# Side-chain changes in a nanobody modelled against a ribonuclease P protein

The surface covered by the starting nanobody (VHH) combines helices and loops of the ribonuclease P protein component from Cytophagales. Structures and binding outcomes here are all computed predictions, with no experimental measurement behind them.

Target sequence: MTDRRYTLSKNERLCGKKNIQELFNEGSSFYFFPFKVYYSFNKNKTEGDHCALFTVPKRLFSKAVDRNLLKRKIKEAYRLNKPQFYNIPTSRPINIAYIYTARKMLNYSDIESSMIRCQKKLADNILNAQNDEEKN

Starting nanobody: QVKLQQSGGGLVQPGGSLRLSCAASESVSSNSAMGWYRQAPGNQRELVATIINNGIAYYADSVKGRFTISRDNAKNTVYLQMNNLEPGDTAVYYCNLREKYGYGKYSDYWGQGTQVTVSS

Here is the predicted structure of the unmutated complex.
Amino acid sequence: MTDRRYTLSKNERLCGKKNIQELFNEGSSFYFFPFKVYYSFNKNKTEGDHCALFTVPKRLFSKAVDRNLLKRKIKEAYRLNKPQFYNIPTSRPINIAYIYTARKMLNYSDIESSMIRCQKKLADNILNAQNDEEKN
Amino acid sequence: QVKLQQSGGGLVQPGGSLRLSCAASESVSSNSAMGWYRQAPGNQRELVATIINNGIAYYADSVKGRFTISRDNAKNTVYLQMNNLEPGDTAVYYCNLREKYGYGKYSDYWGQGTQVTVSS
């Protein structure tokens, strides 16, 4: 069996218009260049994989080949650093969106460095949010 | 089957230090996190610190800068160094091991608990 720690399966992709709108309407966010990151706890599951969405806006990159190349770099950075992120003891699965915001195409090493920092900040935020919710 | 044996704890004055240890009975997989939760009377259990197998640590905001979690993989043991203790740190501290055995699935194992009391 392929080492799932480094793959990005269909179940790990955030899809569905309602799920995506809920994330942007009700989720928390932060900015770490080049990403705007939205996240929320999955309201419908207490276990299961995290779900992620990766967006490169057409207004920033008009050519589809450029958007697809960037999206592949971002997905690669996410999935290669998944094991560290997935080992964090969250109370429930997380829905996440990574929105690329730079006007230039960054190289892979810069994208990966920023992804790792995004995952670290996301984990800090989630673990502390869990403690705060239990106090209510 | 994994068992967690805790040691350390006790009574200390405010500003003092304690070190907690937690040893796992078996090797811990690369798909794991070990850490410490605490529970004061009348409260729910809250996360204090966790360390994943690659050594990256995460802390509750209430203990950042005062507590340090570390891991000795050869001994299957995790340590919590607690400095500048405050009366609000008084609680039973539980070691936790979360092991993932399939993506989206995990098991939680808990130590027996150890009392930490910070007298004012």

Numbering is sequential along each chain rather than following an antibody scheme. Initially, the binder's CDR2 lies across target residues Gln84 to Pro89 and the helix bearing Lys120 to Leu127, while its framework continues along that helix. CDR1 and CDR3 reach the target's N-terminus and the loop around Asn87, and CDR3 also meets Gly48 and Asp49. Each variant is made from, and compared with, the best design so far, called the incumbent. Changes are always in the binder.

## 1. Positions 30 and 59

The variant combines p.Ser30Leu in CDR1 with p.Tyr59Ser in CDR2. The Ser30 backbone hydrogen-bonds to target Asn87, while Tyr59 only grazes target Asn128. Predicted affinity decreases sharply. No reliable pose emerges, and the original contacts do not explain the loss or show which change causes it.

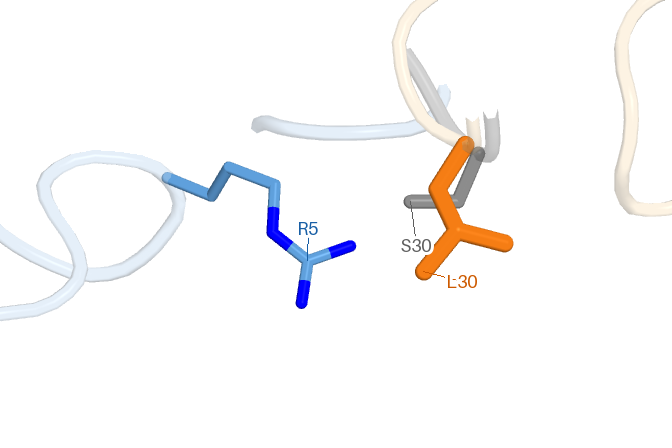
The p.Ser30Leu change is laid onto the earlier pose near target Arg5, with the old side chain gray, the new one orange and target residues blue. Each close-up shows one of several predicted models, with close polar atoms joined by dashes; only those that persist from model to model count as bonds in the text.

## 2. Position 100

In CDR3, p.Lys100Arg replaces a lysine that rests against target Tyr86 and hydrogen-bonds to its backbone. The modelled interaction gets stronger, and this variant becomes the incumbent. Arg100 still lies against Tyr86 but now hydrogen-bonds to target Asn87 and the Pro83 backbone, while binder Ile52 gains contact with target Ile88. The guanidinium group probably helps by offering several hydrogen-bond donors over a wider span than lysine's amine.

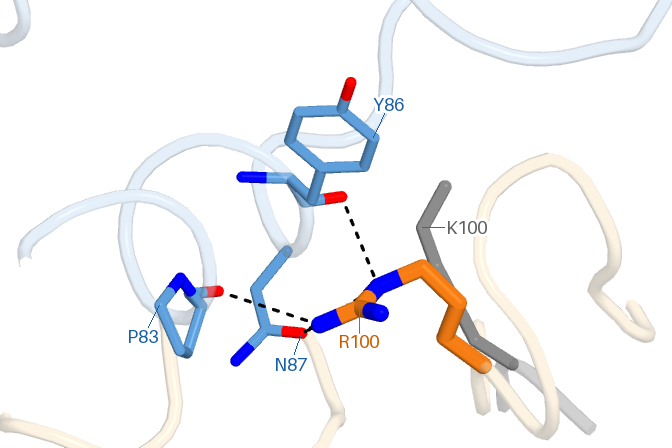
The p.Lys100Arg change is shown with target Pro83, Tyr86 and Asn87.

## 3. Position 58

The CDR2 change p.Tyr58Ile replaces a ring that sits against target Ile88, Lys120, Ala123, Asp124 and Leu127. The result is a large predicted loss. Ile58 keeps the helix contacts but no longer reaches Ile88. Binder Asn31 gains contact with target Arg5, but Ser30 loses its bond to target Asn87, and Ile52 separates from Asn87 and Ile88. Tyrosine appears to bridge the target's helix and loop in a way the shorter isoleucine cannot.

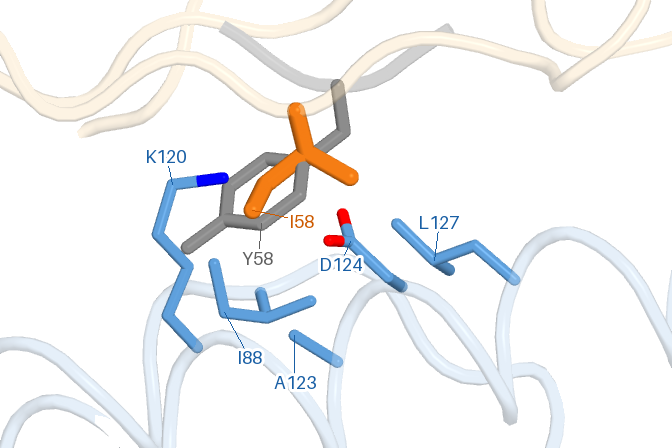
Target Ile88, Lys120, Ala123, Asp124 and Leu127 are drawn around p.Tyr58Ile.

## 4. Positions 30 and 104

Here p.Ser30Thr accompanies p.Gly104Ser in CDR3. Ser30 bonds through its backbone to target Asn87, and the Gly104 backbone bonds to target Asp49 and the Gly48 backbone. Predicted affinity is essentially unchanged, so the incumbent stays. Thr30 preserves the Asn87 bond. Ser104 trades glycine's hydrogen bonds for simple contact with Gly48, and binder Ile52 loses touch with target Ile88, suggesting that these interactions are not essential here.

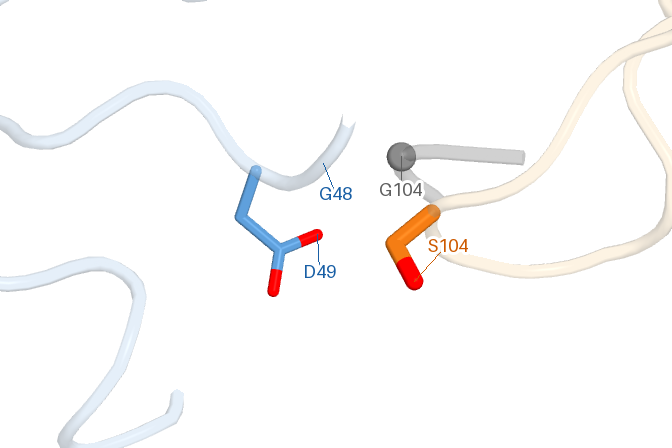
The p.Gly104Ser change is shown beside target Gly48 and Asp49.

## 5. Positions 32, 58 and 100

This variant carries p.Ser32Tyr in CDR1, p.Tyr58Trp and p.Arg100Leu. Ser32 brushes target Asn87, Tyr58 spans target Ile88 and the helix, and Arg100 engages target Pro83, Tyr86 and Asn87. The modelled interaction gets much weaker, with no dependable pose. Leucine cannot make arginine's side-chain hydrogen bonds, and the larger rings may crowd the interface, but these effects cannot be separated.

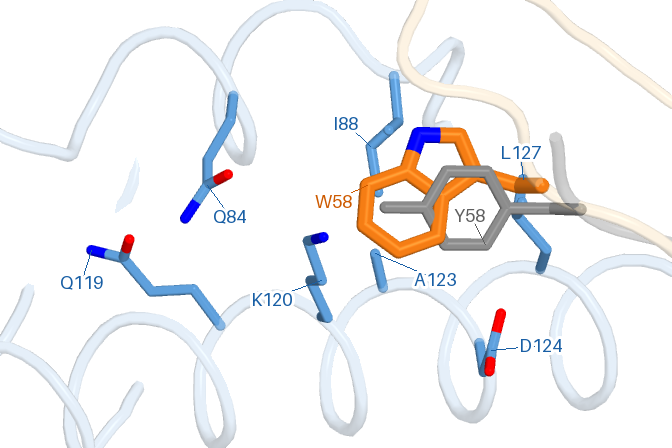
The p.Tyr58Trp change is drawn with target residues including Gln84, Ile88, Lys120 and Leu127.

## 6. Position 30

The single change p.Ser30Ile replaces the serine whose backbone bonds to target Asn87. No appreciable predicted gain or loss follows, and the incumbent is kept. Ile30 makes the same bond, which plausibly survives because it does not involve the side chain.

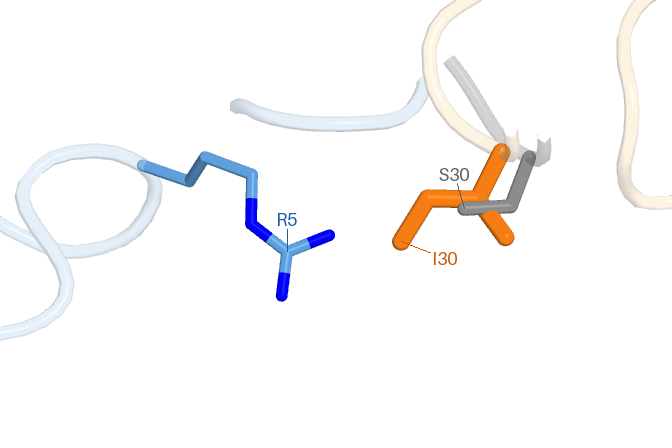
The p.Ser30Ile change is shown near target Arg5.

## 7. Positions 30 and 103

The variant pairs p.Ser30Arg with p.Tyr103Ser in CDR3. Ser30 has its backbone bond to target Asn87. Tyr103 lies against target Arg4, Arg5, Asp49, Lys82 and Tyr86 and hydrogen-bonds to the Arg5 backbone. Predicted affinity increases, and the incumbent takes on both changes. Arg30 keeps the Asn87 bond and leans on Arg5 despite their shared positive charge, whereas Ser103 only skims target Gly48 and Asp49. These contacts do not readily explain the gain, and neither change can be credited alone.

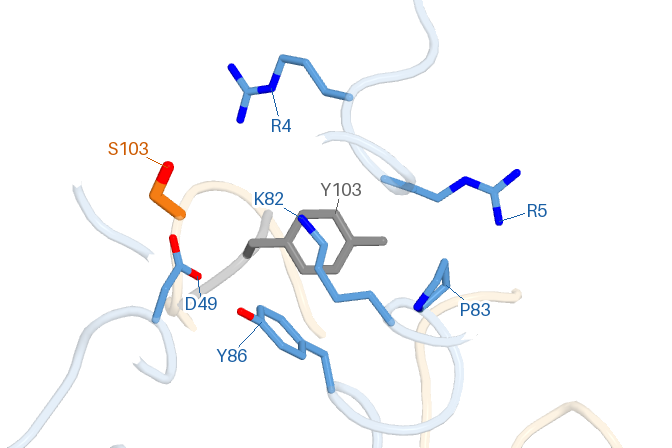
The p.Tyr103Ser change is drawn with target Arg4, Arg5, Asp49, Lys82, Pro83 and Tyr86.

## 8. Positions 30 and 103

The same positions now receive p.Arg30Lys and p.Ser103Ala. Arg30 contacts target Arg5 and Asn87, while Ser103 lightly touches target Gly48 and Asp49. Together the changes are expected to reduce affinity greatly, and the binder has no convincing placement. Both are chemically conservative, and the earlier contacts offer no clear explanation.

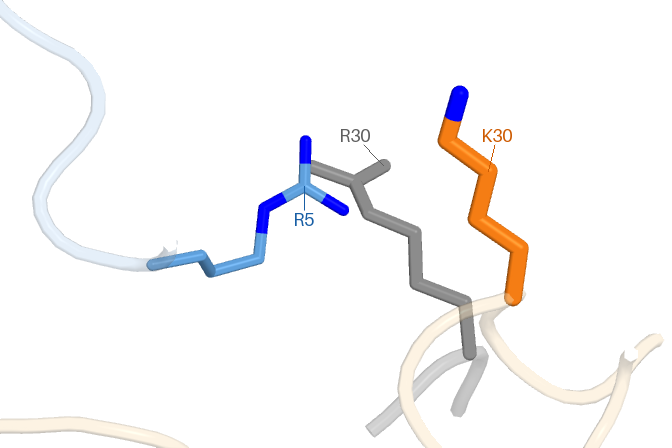
Target Arg5 is shown beside p.Arg30Lys.

## 9. Positions 58 and 100

This variant combines p.Tyr58Val and p.Arg100Glu. In the incumbent, Tyr58 contacts target Ile88, Lys120, Ala123 and Leu127, while Arg100 rests on target Tyr86 and forms a salt bridge with Asp49. Predicted affinity is far lower, and the pose is uncertain. Valine probably lacks the necessary reach, as isoleucine does, and glutamate may be repelled by Asp49. Either could contribute.

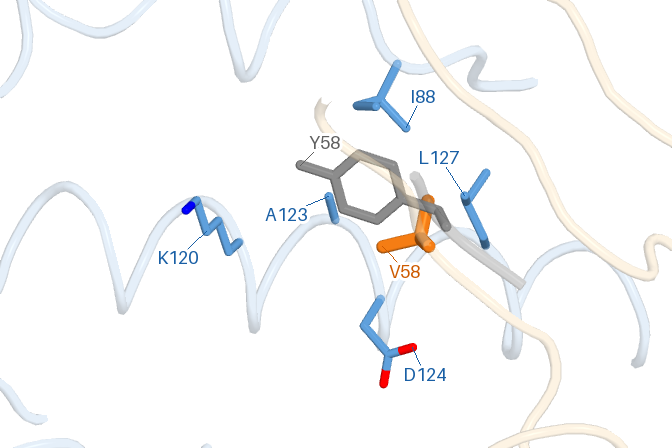
The p.Tyr58Val change is drawn with target Ile88, Lys120, Ala123, Asp124 and Leu127.

## 10. Positions 103, 106 and 108

CDR3 receives p.Ser103Gly, p.Tyr106Thr and p.Asp108Gln. Ser103 grazes target Gly48 and Asp49, and the other two residues make no persistent target contact. A large predicted loss results, without a reliable pose. Direct contacts do not account for it, although the changes might disturb the shape of the loop.

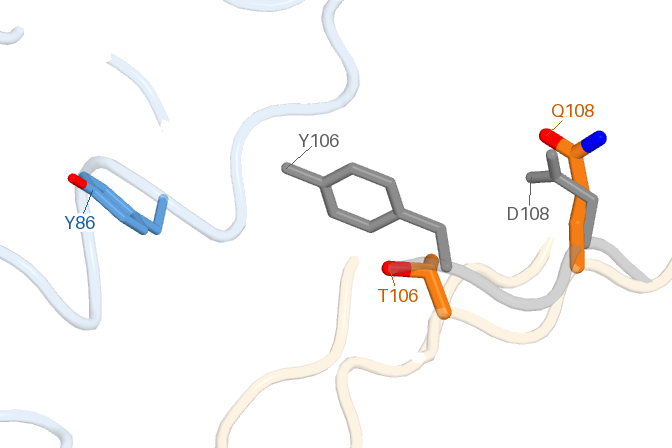
The p.Tyr106Thr and p.Asp108Gln changes are laid onto the earlier pose, with target Tyr86 drawn.

## 11. Positions 33 and 98

The changes are p.Ala33Gln in CDR1 and p.Arg98Val in CDR3. Both original residues lie against target Pro89, and Arg98 also hydrogen-bonds to the target Thr90 backbone. The modelled interaction gets far weaker, and no pose can be trusted. Valine cannot supply that bond, and glutamine may be too large beside the proline, though neither effect is isolated.

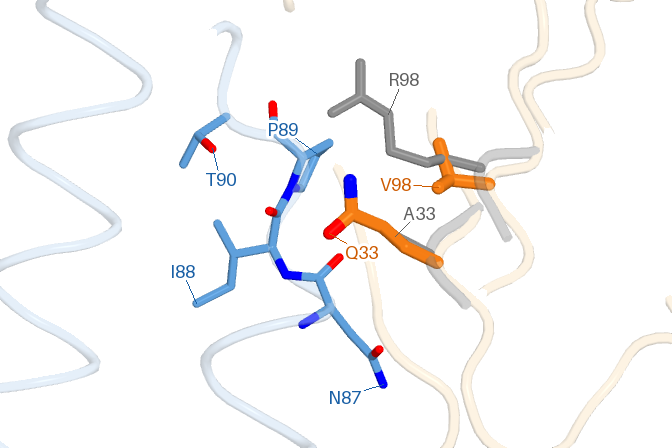
The p.Ala33Gln and p.Arg98Val changes are laid onto the earlier pose beside target Asn87, Ile88, Pro89 and Thr90.

## 12. Position 98

On its own, p.Arg98Phe replaces the arginine that contacts target Pro89 and the Thr90 backbone. Predicted affinity decreases steeply, and the complex is no longer modelled with confidence. An aromatic ring can sit well against proline, but it cannot replace arginine's hydrogen bond. The position probably needs polar character as well as bulk.

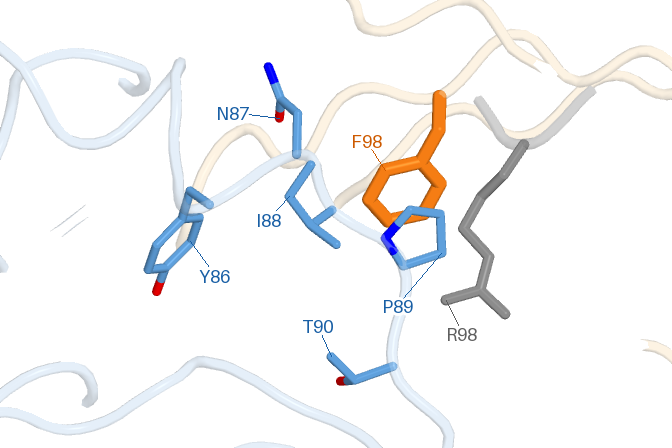
The p.Arg98Phe change is shown with target Tyr86, Asn87, Ile88, Pro89 and Thr90.

## 13. Positions 50 and 98

Here p.Thr50Ile in CDR2 joins p.Arg98Met. Thr50 and Arg98 both touch target Pro89, with Arg98 also bonding to the Thr90 backbone. The pair is expected to reduce affinity substantially, and it yields no dependable pose. Methionine is long and flexible but lacks arginine's charge and donors, which fits the other results at position 98. The effect of Ile50 remains unknown.

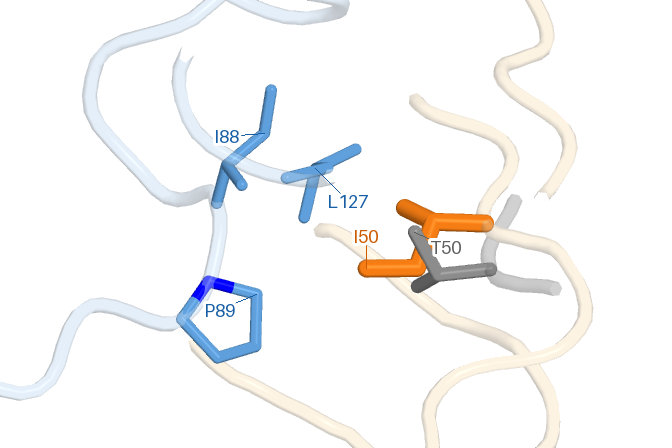
Target Ile88, Pro89 and Leu127 are drawn around p.Thr50Ile.

## 14. Positions 28, 52 and 103

The variant carries p.Val28Ala in CDR1, p.Ile52Leu in CDR2 and p.Ser103Gly. Val28 has no lasting target contact, Ile52 lies against target Gln84, Asn87 and Ile88, and Ser103 skims target Gly48 and Asp49. Predicted affinity is higher, so all three changes enter the incumbent.

Each new residue keeps its predecessor's contact pattern. Elsewhere, binder Ile56 meets target Gln84, Tyr58 hydrogen-bonds to the Gln84 backbone, and framework Lys64 forms a salt bridge with target Asp124, while Arg30 loses its bond to target Asn87. A subtle reseating of the binder may explain the gain, but no single change is shown to cause it. Since Gly103 is accommodated here, the loss in variant 10 more likely involves position 106 or 108.

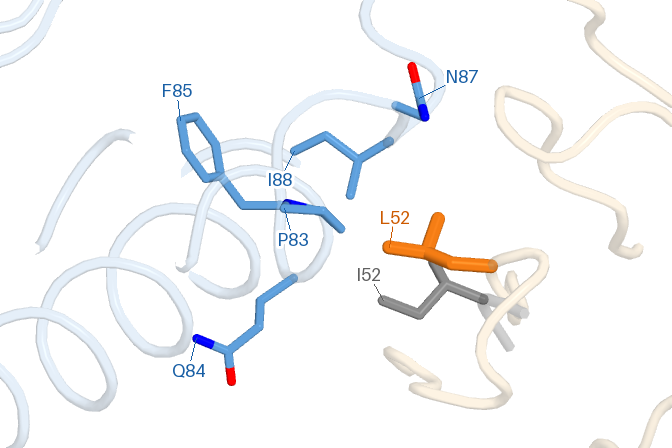
The p.Ile52Leu change is shown with target Pro83, Gln84, Phe85, Asn87 and Ile88.

## 15. Positions 30, 53 and 105

This variant combines p.Arg30Ile, p.Asn53Tyr in CDR2 and p.Lys105Arg in CDR3. Arg30 rests on target Arg5, Asn53 has no consistent target partner, and Lys105 brushes target Glu47. The modelled interaction is about as strong as before, and the incumbent stands. Ile30 retains the Arg5 contact without the charge repulsion, Tyr53 finds no steady partner, and Arg105 remains marginal. Position 30 thus appears not to require a positive charge.

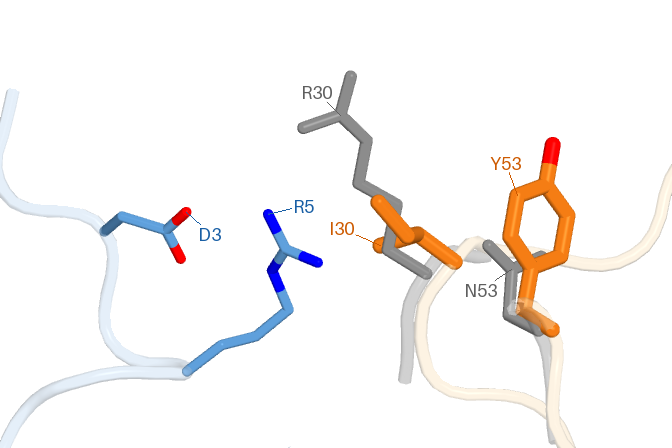
The p.Arg30Ile and p.Asn53Tyr changes are drawn with target Asp3 and Arg5.

## 16. Positions 56 and 59

CDR2 receives p.Ile56Leu and p.Tyr59Asp. Ile56 sits against target Gln84, while Tyr59 grazes target Asp124 and Asn128. The outcome is a large predicted loss, with no credible pose. Aspartate may be unfavorable near Asp124, but variant 1 also replaces Tyr59, with neutral serine, and fares similarly. The ring may therefore support the binder's own structure, though neither variant tests it alone.

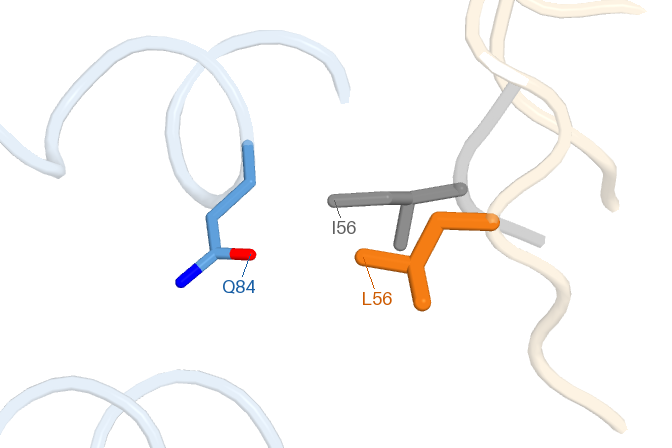
The p.Ile56Leu change is shown beside target Gln84.

## 17. Positions 30 and 98

The variant pairs p.Arg30Ile with p.Arg98Phe. Arg30 contacts target Arg5, and Arg98 engages target Pro89 and the Thr90 backbone. Predicted affinity is much lower, and the binder's placement is uncertain. Phe98 is the likely cause, since it gives a similar loss alone, whereas Ile30 is tolerated in variants 6 and 15.

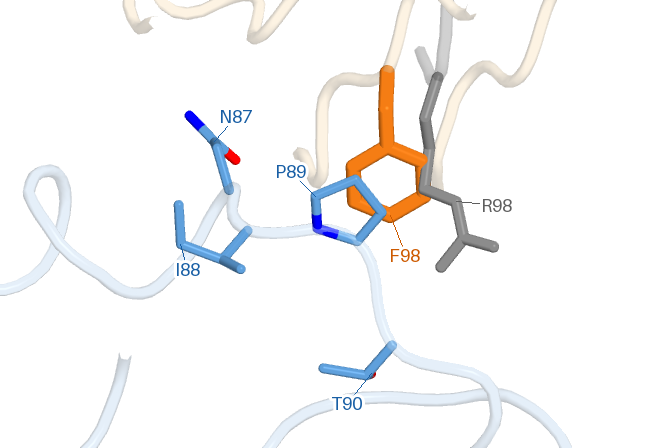
Target Asn87, Ile88, Pro89 and Thr90 are drawn around p.Arg98Phe.

## 18. Positions 32, 58 and 100

The changes are p.Ser32Gly, p.Tyr58Val and p.Arg100Lys. Ser32 skims target Asn87, and Arg100 now rests against it. Tyr58 bonds to the target Gln84 backbone and contacts Ile88, Lys120, Ala123 and Leu127. The modelled interaction gets much weaker, leaving no reliable pose. Valine offers neither tyrosine's reach nor its hydroxyl, and Lys100 reverses an earlier predicted gain. Both may contribute, while the role of Gly32 is unresolved.

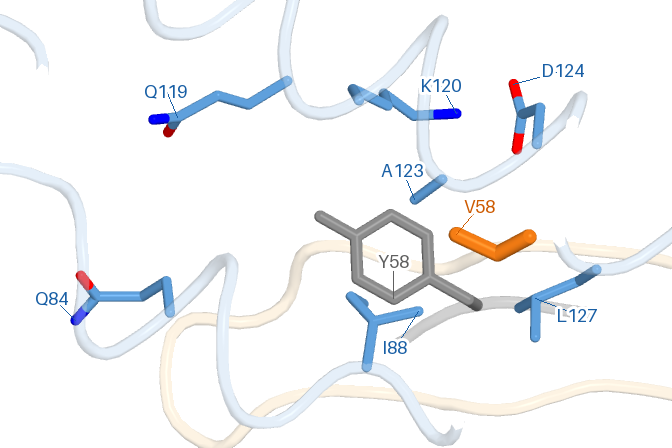
The p.Tyr58Val change is shown with target residues including Gln84, Ile88, Lys120 and Leu127.

## The resulting design and what the target favors

Variant 14 is the best design overall, with a confidently modelled interface and far higher predicted affinity than the starting nanobody. It carries p.Val28Ala, p.Ser30Arg, p.Ile52Leu, p.Lys100Arg and p.Tyr103Gly.

Final nanobody: QVKLQQSGGGLVQPGGSLRLSCAASESASRNSAMGWYRQAPGNQRELVATILNNGIAYYADSVKGRFTISRDNAKNTVYLQMNNLEPGDTAVYYCNLRERYGGGKYSDYWGQGTQVTVSS

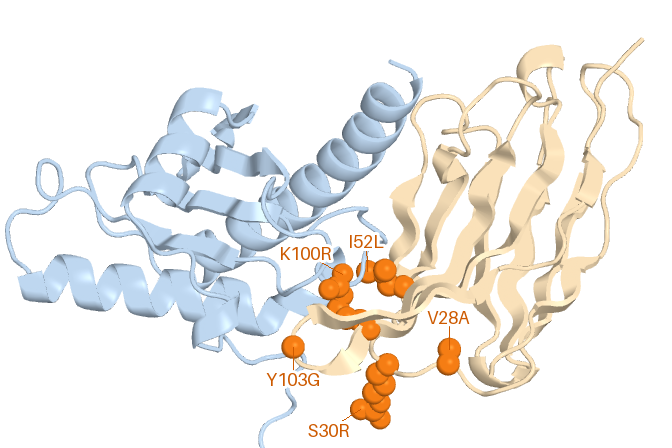
The whole final complex is shown with the target pale blue, the binder pale orange and side chains that differ from the start as orange spheres.

The predictions favor a binder that grips the target from Pro83 to Thr90 together with the helix from Lys120 onward. Binder changes made singly give the clearest guidance: tyrosine at 58 to span target Ile88 and the helix, arginine at 98 to cover Pro89 and bond to the Thr90 backbone, and arginine rather than lysine at 100, near Tyr86 and Asn87.

The best model also places aliphatic Leu52 and Ile56 against target Gln84, and compact Ala33 and Thr50 beside Pro89. Its framework Leu47, Asp61 and Lys64 meet target Leu127, Asn128 and Asp124 respectively, although these binder positions are untested. Position 30 accepts varied side chains, and 103 can be as small as serine or glycine, depending on accompanying changes.

The predictions argue most clearly against shortening Tyr58 or making position 98 nonpolar. On weaker evidence from combined changes, they also discourage tryptophan at 58, an acidic or nonpolar residue at 100, and replacing Tyr59 or the Tyr106 and Asp108 pair, even where these seem to make little contact with the target.